Substitutions in a minibinder against an MBL fold metallo-hydrolase

The target is a bacterial MBL fold metallo-hydrolase: MNEASTSRPAAPAAPTPVARFKHGTFACTVISDGILEMGPAYVNFPTADRAEVDALLVRNYLDPEKVRLNENLLVVDTGQALVLFDSGVGVDPSLGRGFFGPGTGHAIPHLRAAGIDPSDIDFVAITHTHPDHVWGLVDADGTPFYPNATIIVSREDFDYWTDLGHVGTAPSQHMKDHFIGAHKNLTPYYEQGRLRFVEDGETVTPGVRAMATPGHSPGHLVYLIEDQGETMVCWGDLCHHYVLLLQRPEWSFQFDYEKEAATAQRWRLYDFVDSNRYAVFAYHFPFPGLGHLRKDGSGYAWLPTETHIAPAAAIAAAIAS

The starting binder, our first reference: GATEADYKEKKRQMQAAYDDWEEVMYNFVWNPDFTDTPDEVYAKLEAIRARFLQIEAEYKALQ

All structures and binding effects here are computed estimates, untested by experiment.

Problem: Binder E23 grazes target S172, while binder L45 rests on target Y42 and V43. E to T at position 23 with L to I at position 45: keep or toss?

Solution: Toss; predicted binding worsens. I45 loses target Y42, and binder F28 loses target V43. Isoleucine's earlier branching may fit poorly, though neither substitution is tested alone.

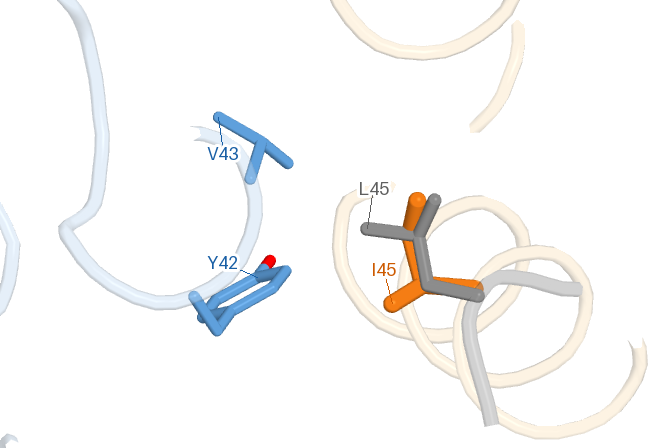
L to I at position 45, old side chain gray and new orange, with target Y42 and V43 in blue. Here and below, any dashes link polar atoms that lie close in one sampled model; the discussion ignores those that don't recur across predictions.

Problem: Binder E23 skims target S172, and binder E46 has no steady partner. Does E to K at both positions reduce the binder's hold?

Solution: Yes, the predicted hold is greatly reduced. No reliable pose emerges, so contacts cannot explain why.

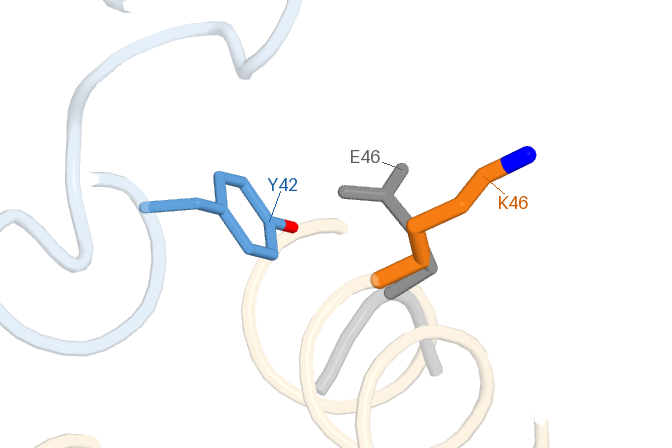
E to K at position 46, overlaid on the reference pose near target Y42.

Problem: In the binder's second helix, R49 hydrogen-bonds to the target's A48 backbone and leans on its D49. Would W in place of R at position 49 be a step backward?

Solution: Yes, predicted binding worsens sharply. The candidate cannot be placed with confidence; perhaps the rigid indole is too bulky here.

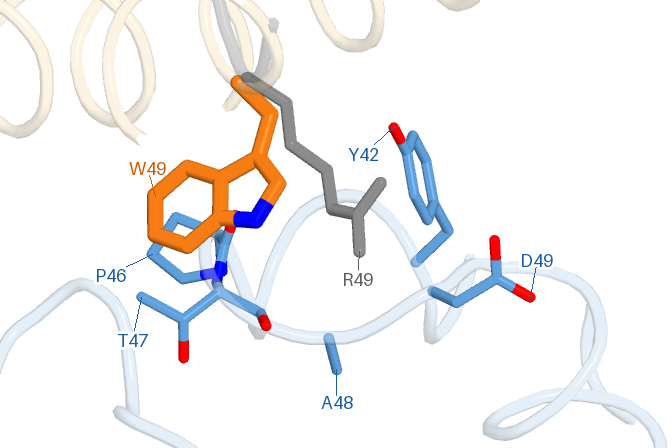
R to W at position 49, overlaid on the reference pose near target A48 and D49.

Problem: Take that same R49, beside target A48 and D49. True or false: with R to Q at position 49, the candidate binds less tightly than the reference.

Solution: False; it is predicted to bind more tightly and becomes the reference. Q49 hydrogen-bonds to target Y42 and the backbone of target P46 and A48. A compact amide, both donor and acceptor, probably suits this loop.

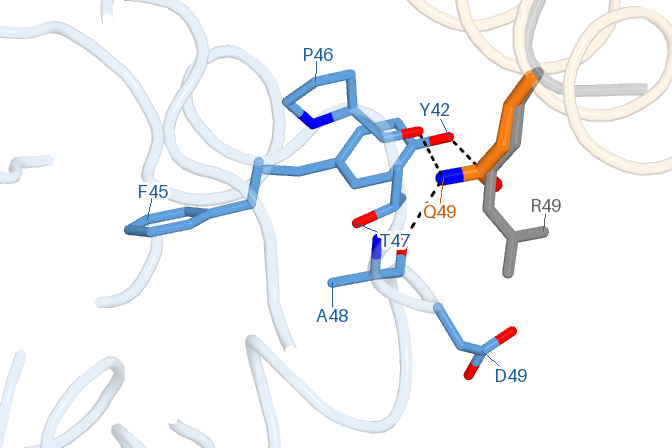
R to Q at position 49, with target Y42, P46 and A48.

Problem: Binder Y42 contacts target P40, Y42 and R50, and binder F52 meets target T47. Say what Y to A at position 42 with F to L at position 52 does to the interaction.

Solution: It tightens the modelled interaction, and both substitutions carry forward. A42 makes little contact, but L52 adds target P46 and binder L45 regains target Y42. Smaller side chains may let the second helix settle better, though the credit cannot be divided.

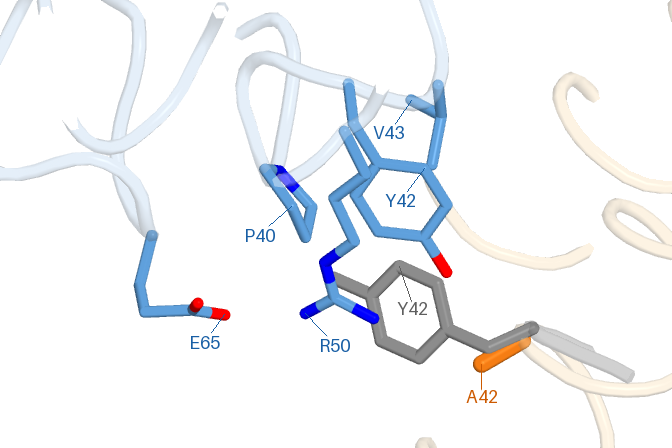
Y to A at binder position 42, with target P40, Y42 and R50.

Problem: Binder L52 lies against target P46 and T47, and binder E56 brushes that threonine. Could you tell me whether L to Y at position 52 with E to Q at position 56 improves affinity?

Solution: No, predicted affinity drops. Binder Y52 and Q49 no longer pack against target P46, and Q56 has no steady partner. The larger ring may fit this loop poorly.

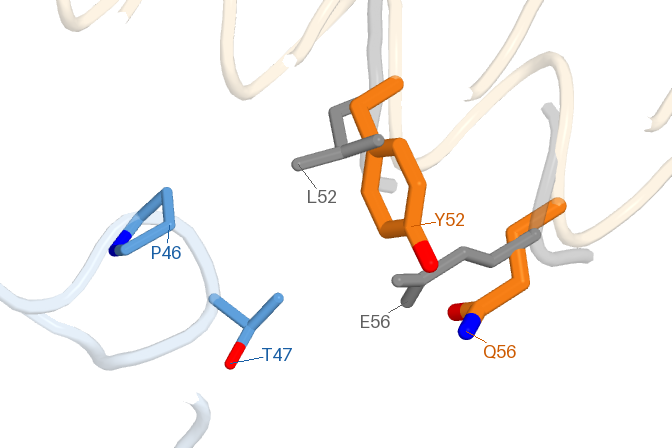
L to Y at position 52 and E to Q at position 56, with target P46 and T47.

Problem: Binder M25 touches target V43 and F255; binder L45 touches target Y42 and V43. M to G at position 25 with L to Y at position 45: keep or toss?

Solution: Toss; predicted binding is far worse. Y45 keeps both partners, but G25 hardly reaches the target, and binder Y18 loses its hydrogen bond to target Q254. Glycine probably leaves a gap and destabilizes the first helix.

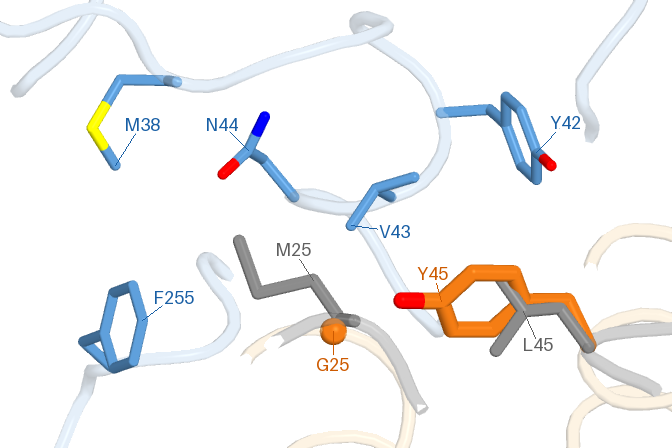
M to G at position 25 and L to Y at position 45, with target Y42, V43 and F255.

Problem: Again binder M25 meets target V43 and F255, and binder E56 grazes target T47. Does M to R at position 25 with E to K at position 56 reduce the hold?

Solution: No, the predicted hold is about the same, and the reference stays. R25 keeps both partners, presumably through its long carbon stem. K56 forms a salt bridge with target E260 while binder K11 loses its own, possibly an even trade.

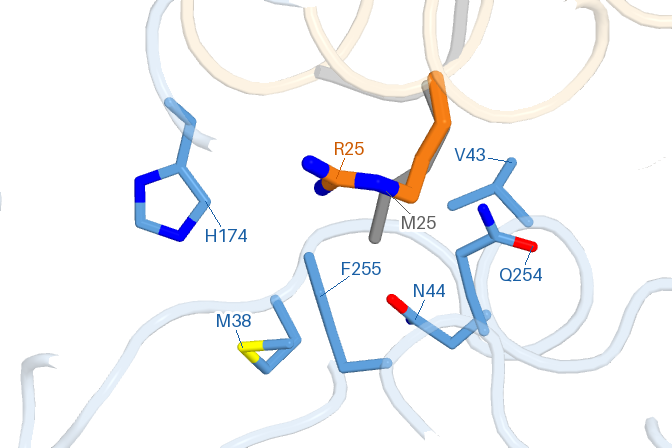
M to R at position 25, with target V43 and F255.

Problem: Binder D19 rests on target P171, and binder E56 skims target T47. Would D to N at position 19 with E to I at position 56 be a step backward?

Solution: No, a predicted step forward, and our new reference. Both positions keep their contacts, while binder K11 gains a salt bridge with target E258. Shedding negative charge may help near the target's acidic E258 and E260.

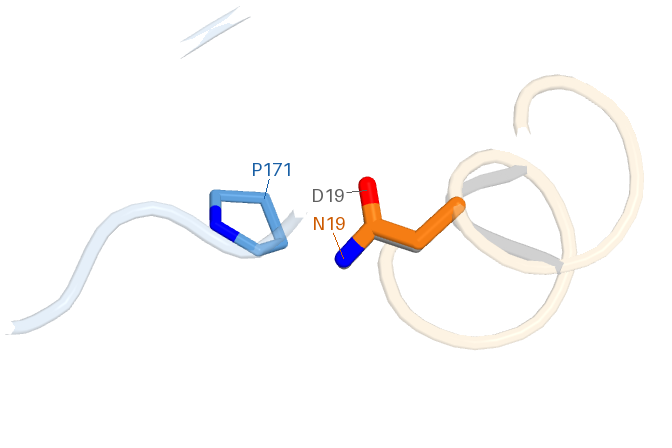
D to N at position 19, with target P171.

Problem: Binder V29 covers target M38 and G39; binder L45 meets target Y42 and V43. True or false: V to I at position 29 with L to P at position 45 weakens binding.

Solution: True, predicted binding is much weaker. I29 trades target G39 for V43, and P45 scarcely reaches target Y42. Proline, lacking a backbone NH, likely distorts the second helix.

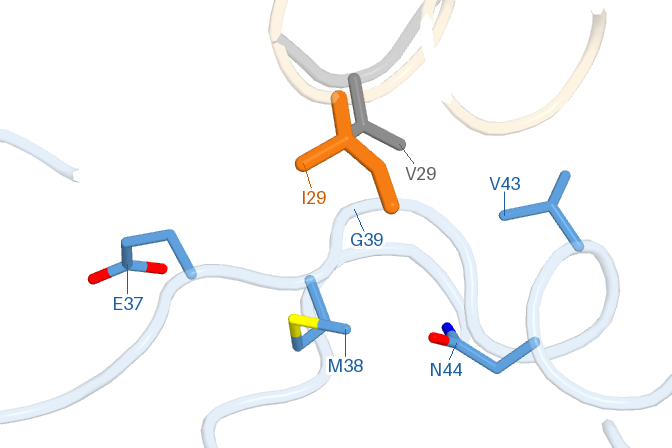
V to I at position 29, with target M38, G39 and V43.

Problem: Binder Y18 contacts target P46, T47 and K259, with a backbone hydrogen bond to Q254. Binder L45 still meets target Y42 and V43. Say what Y to E at position 18 with L to V at position 45 does.

Solution: It greatly loosens the modelled interaction. E18 forms a salt bridge with target K259 but loses its other partners, and V45 loses target V43. One charge pair apparently cannot replace that packing.

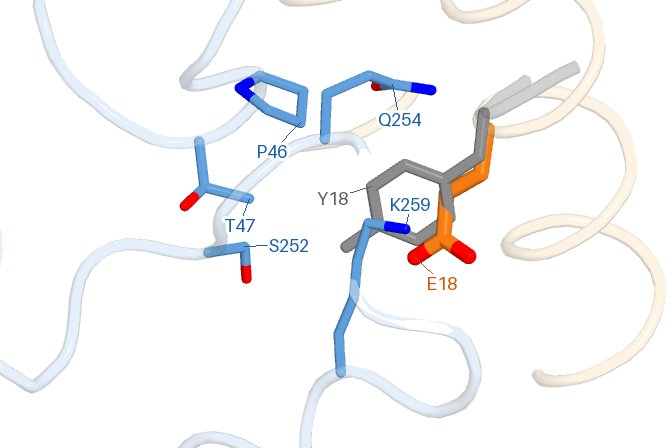
Y to E at position 18, with target P46, T47, Q254 and K259.

Problem: Binder Q49 hydrogen-bonds to the backbone of target P46 and A48. Could you tell me whether Q to Y at position 49 improves affinity?

Solution: No, predicted affinity falls. Y49 lies along target T47, A48 and D49, bonding to the D49 backbone instead. Glutamine's hydrogen bonds seem worth more than the ring's added surface.

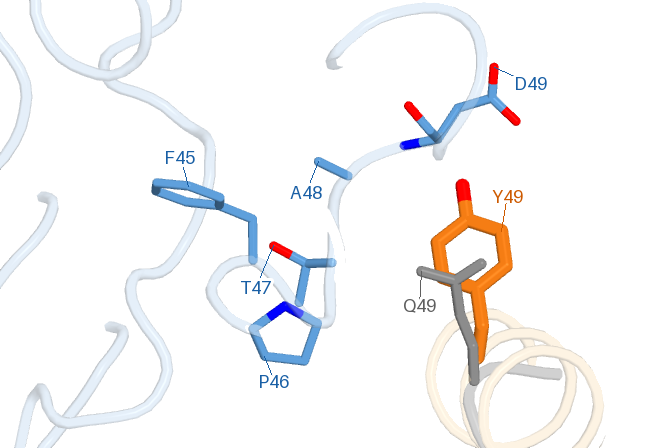
Q to Y at position 49, with target P46, T47, A48 and D49.

Problem: Binder W21 nestles against target V43, P46 and Q254, hydrogen-bonding to the V43 backbone. Binder Q49 bonds to target P46 and A48. W to Q at position 21 with Q to K at position 49: keep or toss?

Solution: Toss; predicted binding is far worse. There is no trustworthy pose to inspect, but losing both the indole's packing and the amide's bonds is a plausible cause.

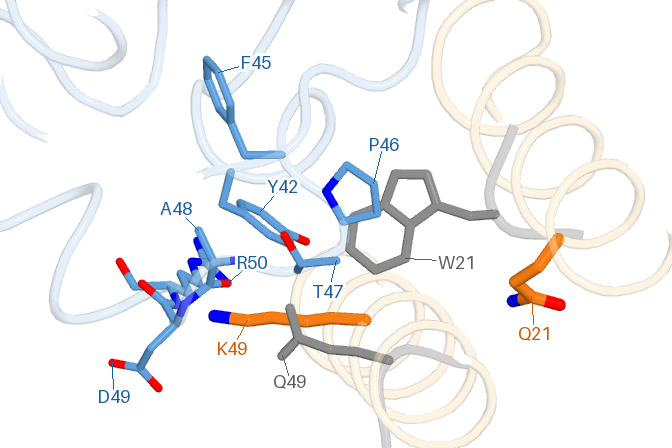
W to Q at position 21 and Q to K at position 49, overlaid on the reference pose near target P46 and A48.

Problem: Binder N19 touches target P171. Binder Y26 sits against target F99, H174 and F255, hydrogen-bonding to the histidine. Does N to M at position 19 with Y to N at position 26 reduce the hold?

Solution: Yes, the predicted hold is reduced. M19 keeps target P171, but N26 makes only glancing contacts, and binder E22 loses its hydrogen bond to target Q254. The missing ring is the likelier cause.

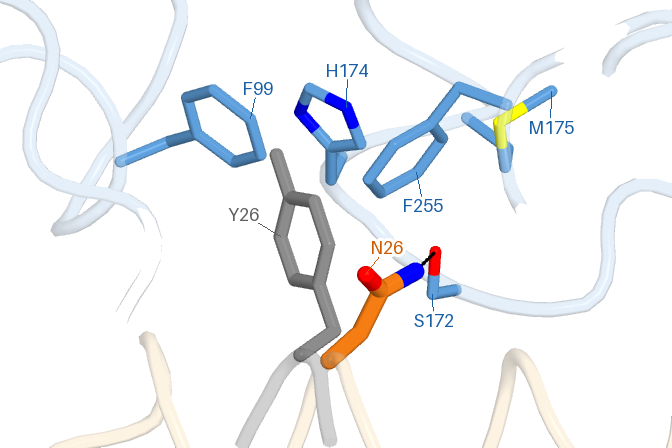
Y to N at position 26, with target F99, H174 and F255.

The best design carries N19, A42, Q49, L52 and I56, and is predicted to bind far better than the start: GATEADYKEKKRQMQAAYNDWEEVMYNFVWNPDFTDTPDEVAAKLEAIQARLLQIIAEYKALQ

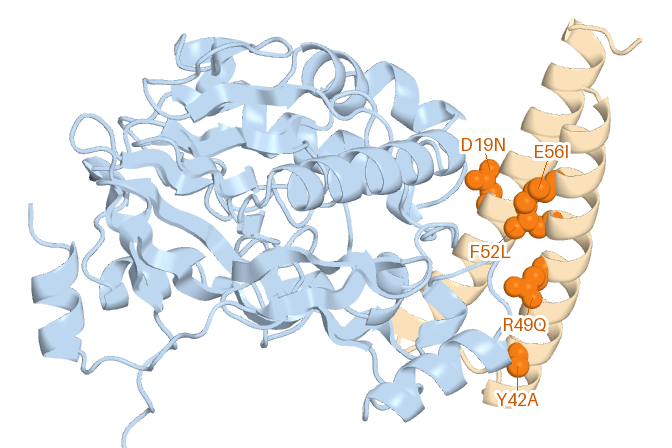
The final complex, target pale blue and binder pale orange, with side chains that differ from the start as orange spheres.

On the binder's first helix, the predictions favor aromatics: Y18 and W21 around target P46, and Y26, alongside the unvaried W30, against target F99 and F255. Binder E22 adds hydrogen bonds, and position 25 appears to need a long side chain. On the second helix, they favor leucine at 45 against target Y42 and V43, and glutamine at 49 for the target's loop backbone.

Paired substitutions suggest smaller residues at binder positions 42 and 52, and neutral ones at 19 and 56. The predictions argue against aromatics at 49 and, with less certainty about the cause, against lysines at both 23 and 46, glycine or proline at helical contact sites, and stripping the rings from positions 18, 21 and 26.